A leucine near the end of a helix, with a second leucine beside it and aspartates on either flank, is the landmark of this site on a putative hydrogenase expression/formation protein from Magnetofaba australis.

The target sequence, which may be one domain of the protein: MMNIVVLGLGNLLLSDEGVGVRVVEALARRAPPLPDCVTLLDGGTAAMDLLDELCAADHLIVADAINAETPGELITLRDGELGAFFQTKISPHQVGFADVLAAMTLLDGAPQSIVVHGVAPLSLETGMALTPLIAGKVETLCQRIVKEINTLLIDARQAQAESV

The starting design, a 90-residue minibinder: MKFKVPEDFKSDAAKAIEILQKIKDNPQLLKLFKLLIKKGKADLELDEDGNYTVYLKDNGKIYAYTFKAKNGKEFLKIFLSAYREYKKNQ

Modelled complex:
């Protein structure tokens, strides 16, 4: 069975840097619920602790804060675009997603596809709450992730039909 | 560049784990290397001068990368950065 993992990244103690985790929390409370083949993971700042779960993913969808010129800008980065993402978009003060992906590759657990759905933060000050601007983007990020999941399910269904 | 084919390599998983257990500031380093060593994909040595050598088994070949690190956080950063560059050039 196909396994889709949705991973939320970020530090809840640094305001908008927690947005990826907030998106996963919102998806967990969603109605209608996500299909059983979707696993939601709160990676926080310690996604390396989740290597077993991440290596089981066929498809990985990441929610995160992404540095960009305009706060609130929504950004989607896929597979080959992730090189630039690793070099410029995530804070150097934590084990970054590039390191997690390298570890997954070392373990022969790299997923078939990776997409990052992110938003440019307004504030990285100490604080437990998203800014109103970024809080207002959480639902849109959830909708993008649900659309990503549905596309993967449609593609999988078509591939199975063509193998007959 | 940073990873080279070693002249001689003999795996010693118990010694590698002993070295890692002395690096206490980064439990993620120990977790990652325990998995790699159990899978037969990596090994680790520490010499008299404080140099770490990581051995990786990739595509039927063994590669080695030697570096210094003052703690586990720096170890993990240096190692994974070198591995990413190695894979980019594959």
């Amino acid at each position: 069975m196909m396994n889709i993992v949705v991973l939320g990244l970020g530090n809840l103690l640094l305001s908008d840097e927690g947005v990826g985790v907030r998106v996963v929390e919102a998806l967990a409370r969603r109605a209608p619920p996500l299909p059983d083949c979707v696993t939601l993971l709160d990676g926080g700042t310690a996604a390396m602790d989740l290597l077993d779960e991440l290596c089981a993913a066929d498809h990985l969808i990441v929610a995160d804060a992404i540095n960009a010129e305009t706060p609130g800008e929504l950004i989607t980065l896929r597979d080959g675009e992730l090189g630039a993402f690793f070099q410029t978009k995530i804070s150097p003060h934590q084990v970054g997603f590039a390191d997690v992906l390298a570890a997954m590759t070392l373990l022969d657990g790299a997923p078939q596809s990776i997409v990052v759905h992110g938003v440019a933060p307004l504030s990285l000050e100490t604080g437990m709450a998203l800014t109103p601007l970024i809080a207002g983007k959480v639902e849109t990020l959830c909708q993008r992730i649900v659309k990503e999941i549905n596309t993967l399910l449609i593609d999988a269904r078509q591939a199975q039909a063509e193998s007959v | 560049m940073k990873f080279k084919v070693p002249e001689d390599f003999k795996s010693d998983a118990a010694k590698a784990i002993e070295i890692l257990q002395k690096i206490k500031d980064n439990p993620q380093l120990l977790k990652l290397f325990k998995l790699l060593i159990k899978k037969g994909k990596a090994d680790l040595e520490l010499d008299e001068d404080g140099n770490y050598t990581v051995y990786l088994k990739d595509n039927g070949k063994i590669y080695a990368y030697t570096f210094k690190a003052k703690n586990g956080k720096e170890f993990l950063k240096i190692f994974l950065s070198a591995y990413r560059e190695y894979k980019k050039n594959q």

Every structure and binding effect here is computed, and however believable, none has been measured.

That leucine is target L106, and binder L36, L56, F79 and Y83 gather around it. Its neighbour L107 lies against the binder's second helix, while target D99 and D108 pair with binder R84 and K41, respectively. Each round edits the incumbent, meaning the best binder so far.

## Round 1: Position 36

What happens when L36->D puts an acid in the second helix? Predicted binding is greatly reduced, and the starting design stays. Binder L36 rests against target L106 and L107, whereas the aspartate variant cannot be placed reliably on the target. A short, charged side chain probably pays heavily for giving up water beside two leucines.

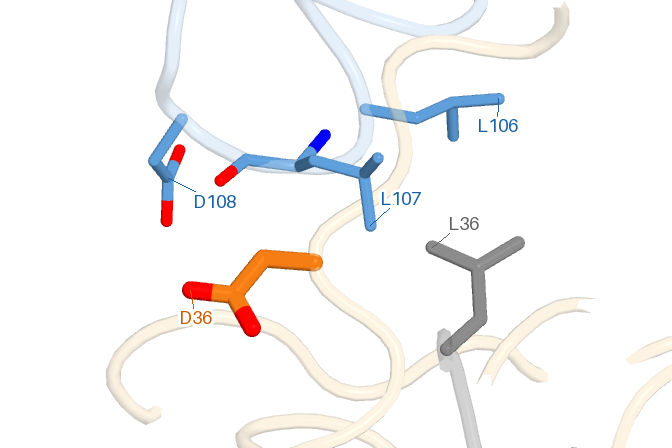
L36->D is overlaid on the earlier pose near target L106, L107 and D108, with the old side chain gray, the new one orange and target residues blue. Each close-up shows one of several predicted models, with close polar atoms joined by dashes; the text counts only contacts that most of the models share.

## Round 2: Position 28

How does Q28->W fare? It underperforms in silico and is dropped. The glutamine lies against target M48, and with tryptophan the binding arrangement becomes uncertain. Aromatic rings often sit well against methionine, but this one may be too bulky for the space.

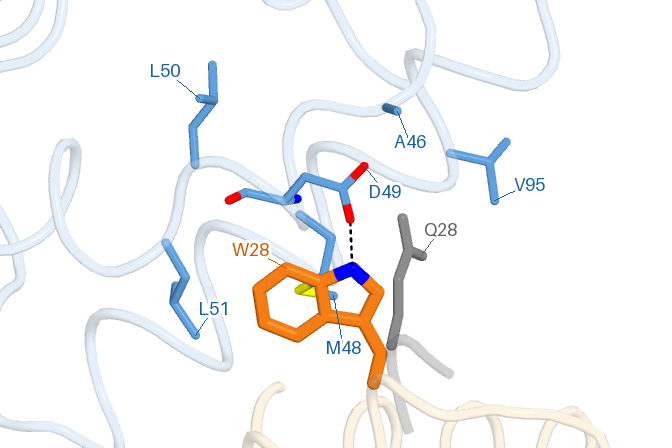
Q28->W is shown with target residues including M48, D49 and L51.

## Round 3: Positions 36, 41, 79 and 84

What comes of L36->E/K41->E/F79->L/R84->T? The variant is far inferior by the score and is set aside. In the incumbent, L36 and F79 touch target L106, while K41 and R84 form salt bridges with target D108 and D99. No dependable complex emerges after the edits. Removing both positive charges and bringing acids toward an acidic site are likely liabilities, though their shares cannot be separated.

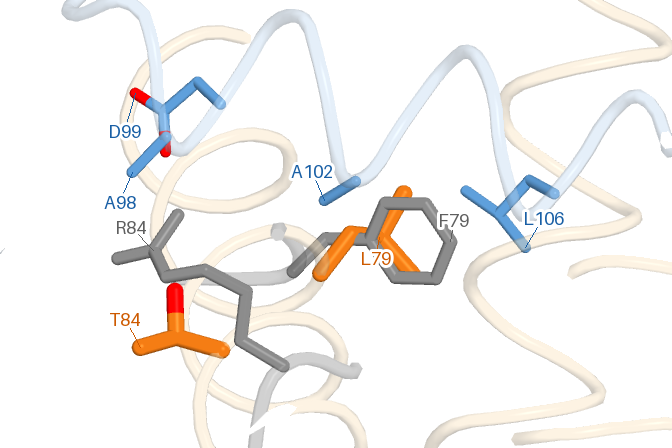
R84->T and F79->L are overlaid on the earlier pose beside target A98, D99, A102 and L106.

## Round 4: Positions 20, 28, 35 and 56

Where does L20->A/Q28->L/L35->V/L56->V lead? It underperforms by a wide margin in silico, leaving the incumbent in place. Binder Q28, L35 and L56 meet target M48, L107 and L106, respectively, and binder L20 has no lasting contact. The variant finds no convincing position. Shortening three leucines may loosen both the interface and the binder's own core.

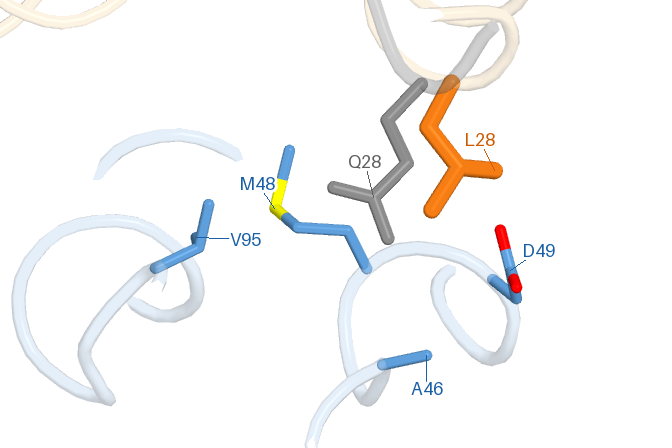
Q28->L is overlaid on the earlier pose near target A46, M48, D49 and V95.

## Round 5: Position 84

Does R84->K, one positive side chain for another, matter? Predicted binding is improved, and this variant becomes the incumbent. The arginine bridges to target D99 and lies along A98 and A102. Lysine keeps the bridge and the A102 contact but lets go of A98, and binder L80 now reaches target A103. The slimmer side chain may let the third helix settle closer in this design.

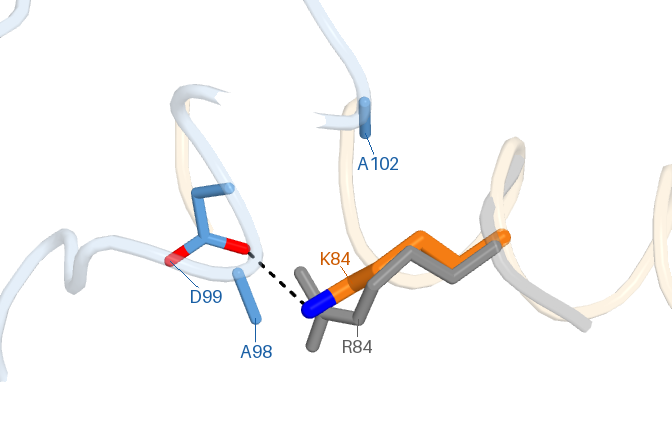
R84->K is shown beside target A98, D99 and A102.

## Round 6: Position 73

What is the effect of K73->Q? The result is inferior by the score, so lysine stays. Binder K73 only grazes target V95, and glutamine makes no lasting contact. These contacts do not explain the result, although losing a positive charge could weaken longer-range attraction to the acidic site.

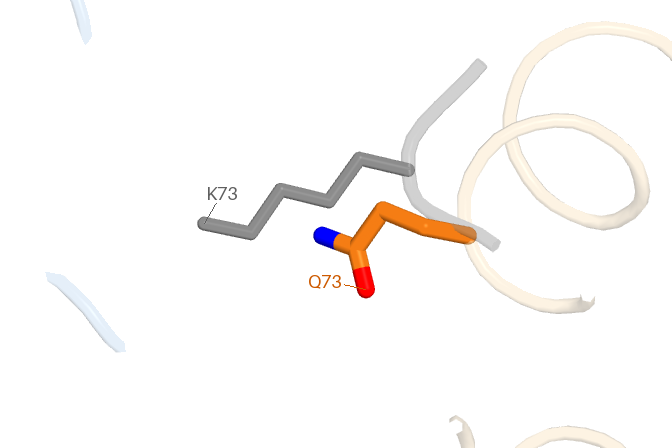
K73->Q is shown with no target residue close enough to draw.

## Round 7: Position 83

What follows when Y83->A removes an aromatic ring? Predicted binding is sharply reduced, and the edit is discarded. The tyrosine covers target A102, T105 and L106, and the alanine variant has no well-defined place on the target. A methyl group presumably cannot span that stretch of helix, leaving one side of the central leucine uncovered.

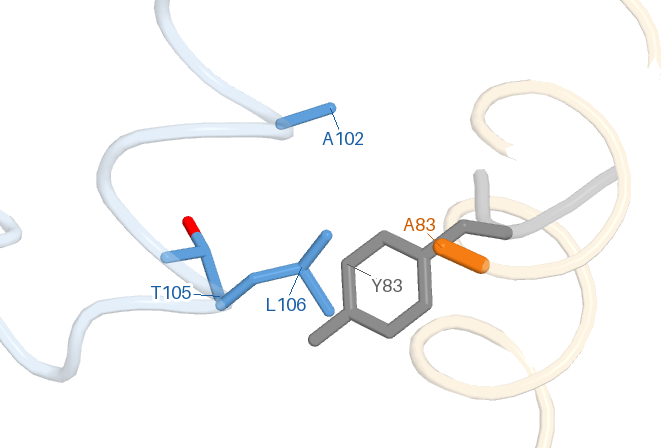
Y83->A is shown against target A102, T105 and L106.

## Round 8: Position 35

How does the design respond to L35->K? It outperforms the incumbent in silico and replaces it, now carrying both K35 and K84. The leucine touches target L107. Lysine preserves that contact and adds a salt bridge to target D52, while binder K41 gains a hydrogen bond to the backbone of target L106. Lysine seems suited to this border between nonpolar and acidic surface, since its carbon chain can lie on a leucine while its charged tip reaches an aspartate.

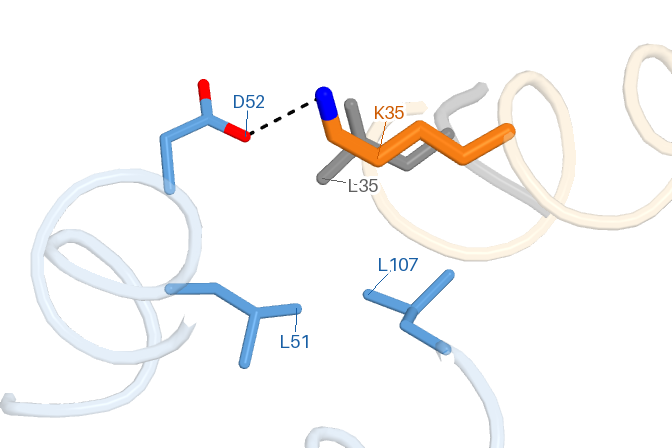
L35->K is shown with target L51, D52 and L107.

## Round 9: Position 32

What does the nonpolar swap L32->M do? By the score it is far inferior, and leucine is retained. Both side chains contact target A103 and L107, but the variant loses the hydrogen bond from binder K31 to the backbone of target D49. That alone is a doubtful explanation for so large a drop. Branched leucine may simply fit here better than the more flexible methionine.

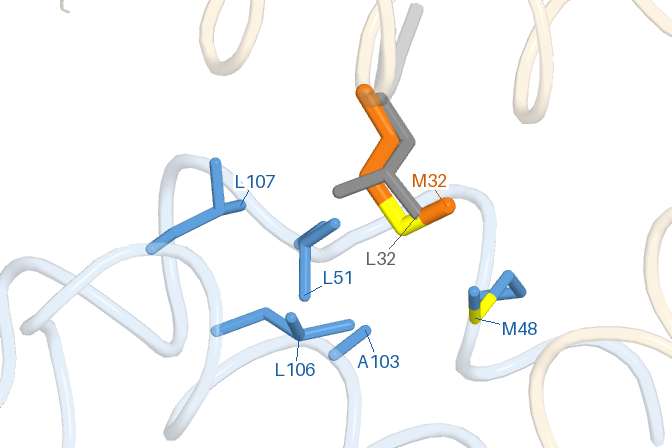
L32->M is shown among target M48, L51, A103, L106 and L107.

## Round 10: Positions 35, 36, 39 and 80

What about K35->F/L36->A/K39->P/L80->V? The combination underperforms severely in silico and is not kept. In the incumbent, K35 pairs with target D52, L36 covers target L106 and L107, K39 brushes L107, and L80 meets target D99 and A103. The variant yields no trustworthy arrangement. A lost charge, two smaller nonpolar side chains and a proline that could disturb the helix may all contribute.

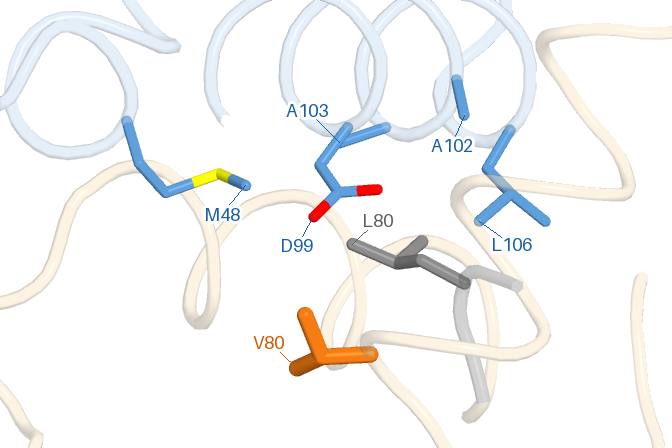
L80->V is overlaid on the earlier pose near target M48, D99, A102, A103 and L106.

## Round 11: Positions 31, 32, 39 and 56

How does K31->R/L32->K/K39->Y/L56->F compare? Predicted binding is much reduced, so the incumbent stands. Beforehand, binder K31 bonds to the backbone of target D49, L32 sits on target A103 and L107, K39 skims L107, and L56 touches target L106. Afterward, the binder's placement is unresolved. Burying a charge at position 32 is one plausible cause and crowding by the new rings is another, but neither is tested alone.

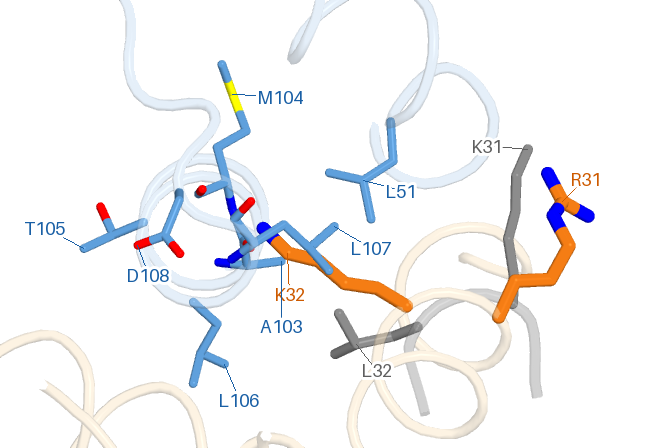
L32->K and K31->R are overlaid on the earlier pose near target residues including L51, A103 and L107.

## Round 12: Position 36

What happens with a larger nonpolar residue, L36->F? The variant is greatly inferior by the score and is rejected. Leucine nestles against target L106 and L107, while phenylalanine leaves no reliable model of the complex. Taken with the aspartate in round 1, this suggests that the position depends on shape as well as nonpolar character.

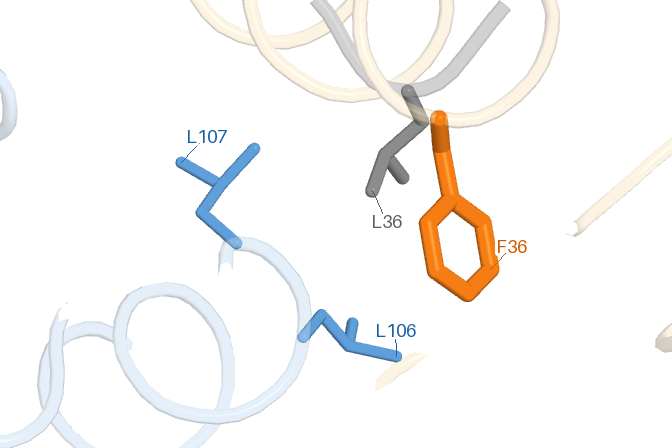
L36->F is shown next to target L106 and L107.

## Round 13: Positions 28, 43, 84 and 86

What results from Q28->P/D43->N/K84->R/Y86->I? This set is superior by the score, and all four edits join K35 in the new incumbent. Binder Q28 lies on target M48 and hydrogen bonds to D49, whereas proline only brushes them. The restored R84 keeps the links to target D99 and A102 and regains A98. Positions 43 and 86 make no lasting target contact before or after.

Elsewhere, binder L32 reaches target L51, and K39 settles against target L107 and bridges to D108. Binder K31 loses its bond to the backbone of target D49. The pattern suggests a small reseating of the second helix, for which no single edit can be credited. It also shows that lysine at 84 is not required for a favorable prediction.

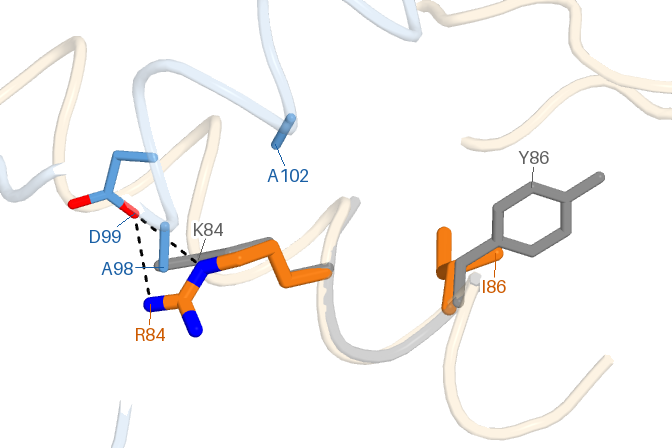
K84->R and Y86->I are shown with target A98, D99 and A102.

## Round 14: Positions 28, 35, 77 and 80

How does P28->H/K35->R/K77->F/L80->W turn out? In silico it underperforms heavily, and the incumbent remains. Binder P28 lightly touches target M48 and D49, and K35 pairs with target D52. Binder K77 bonds to the backbone of target Q94, lies along Q94 and V95 and bridges to D99, while L80 fits among target M48, D99, A102 and A103. The variant has no clear binding position. Phenylalanine cannot make the polar links of K77, and tryptophan may overfill the space at 80, though the cause is not isolated.

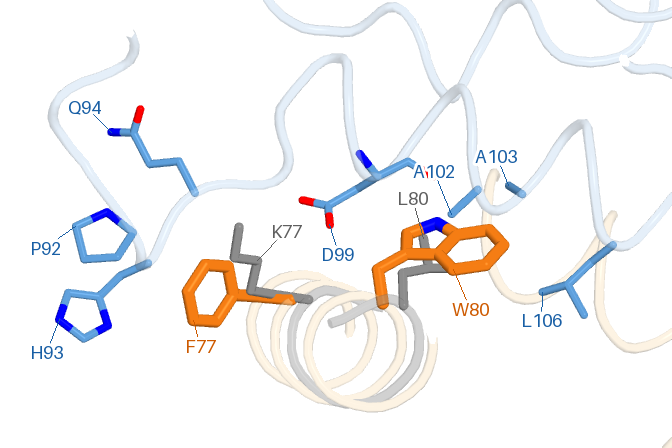
L80->W and K77->F are overlaid on the earlier pose near target residues including Q94, D99, A102 and A103.

## Round 15: Position 83

What changes with Y83->I? Predicted binding is strongly reduced, and tyrosine stays. Isoleucine still touches target A102 and L106, and binder P28 sits more firmly on target M48, but the salt bridge from binder K39 to target D108 disappears. Since alanine also fares poorly here, the broad ring probably provides a fit that smaller side chains cannot, even when they touch the same partners.

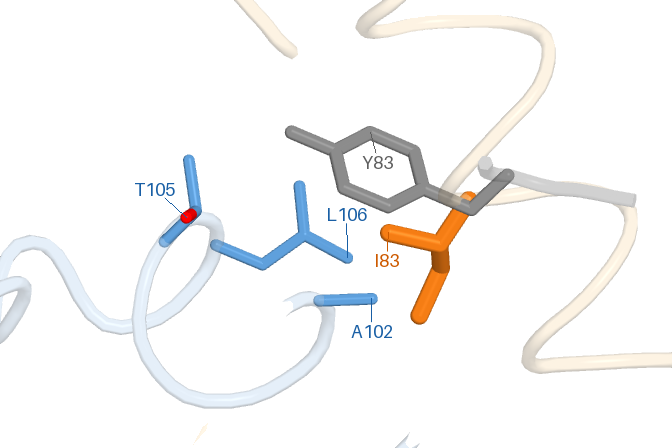
Y83->I is shown against target A102, T105 and L106.

## Round 16: Positions 39, 41, 80 and 83

What does K39->L/K41->D/L80->K/Y83->A bring? The design is far inferior by the score and goes no further. Binder K39 and K41 both pair with target D108, and L80 and Y83 cover the target helix around A102. No credible complex is modelled for the variant. Alanine at 83 is harmful alone in round 7, and an acid facing D108, the loss of both lysines and a buried charge at 80 may add to the cost.

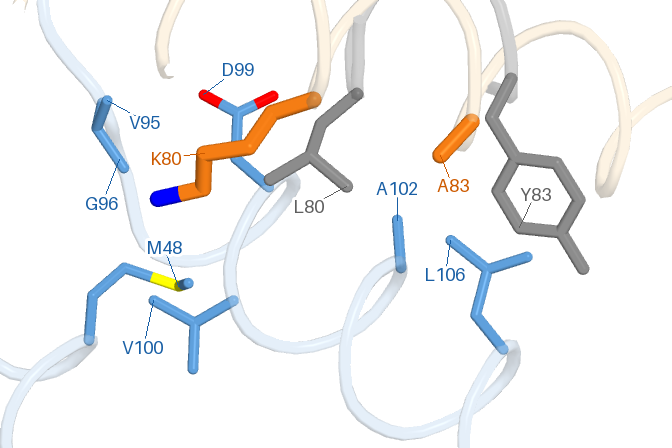
L80->K and Y83->A are overlaid on the earlier pose near target residues including M48, D99, A102 and L106.

## Round 17: Position 36

How does L36->F behave in the current incumbent? Once more predicted binding is greatly reduced, and the edit is dropped. Leucine still contacts target L106 and L107, and the phenylalanine variant again cannot be positioned with confidence. The same result in two backgrounds strengthens the inference that there is little room for a ring.

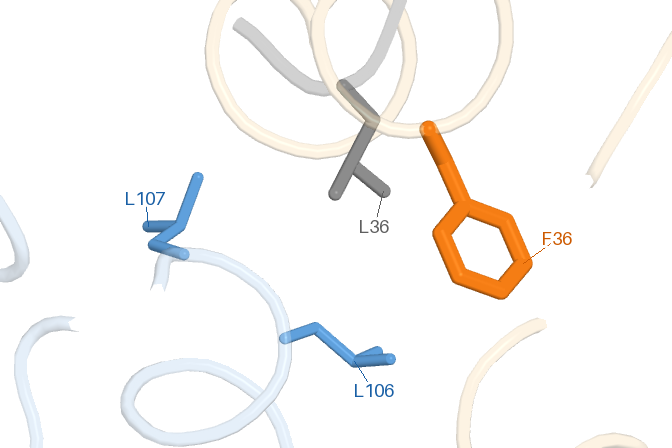
L36->F is shown beside target L106 and L107.

## The overall best design

The incumbent from round 13 is the best design: MKFKVPEDFKSDAAKAIEILQKIKDNPPLLKLFKKLIKKGKANLELDEDGNYTVYLKDNGKIYAYTFKAKNGKEFLKIFLSAYREIKKNQ

It differs from the start by Q28->P/L35->K/D43->N/Y86->I, with position 84 back at arginine. It far outperforms the starting design in silico, and its interface is predicted with confidence.

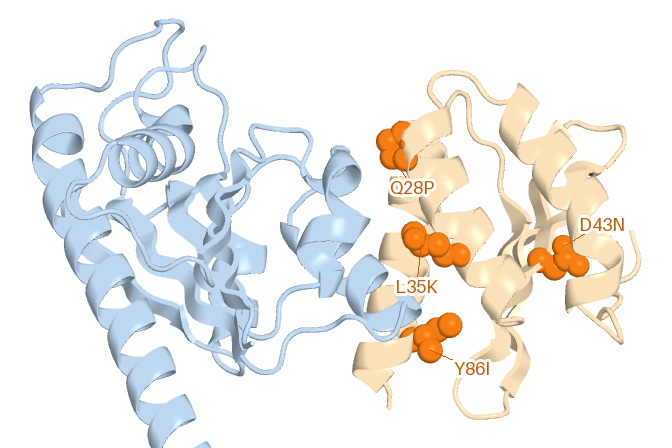
The final complex shows the target in pale blue and the binder in pale orange, with side chains that differ from the start as orange spheres.

## What does this target want from a binder?

The predictions favor a closely fitted nonpolar centre over target A102, A103, L106 and L107. Single edits give the clearest support to binder leucines at 32 and 36 and tyrosine at 83. Binder L56, F79 and L80 complete that surface, although they are edited only in combinations, and L76 joins L80 against target M48.

Around the centre, the predictions favor long, positive side chains. Binder K31 and K35 pair with target D52, K39 and K41 with target D108, and K77 and R84 with target D99. Lysine at 35 has direct support, combining a nonpolar contact with a salt bridge, and either lysine or arginine can make the bridge at 84.

The predictions disfavor an acid or a ring at 36, methionine at 32, tryptophan at 28, smaller side chains at 83 and glutamine in place of K73. Combinations that strip positive charges from the rim or put charges in the centre also fare poorly. Expected binding is best when the centre keeps its shape and the edges reach the target's aspartates.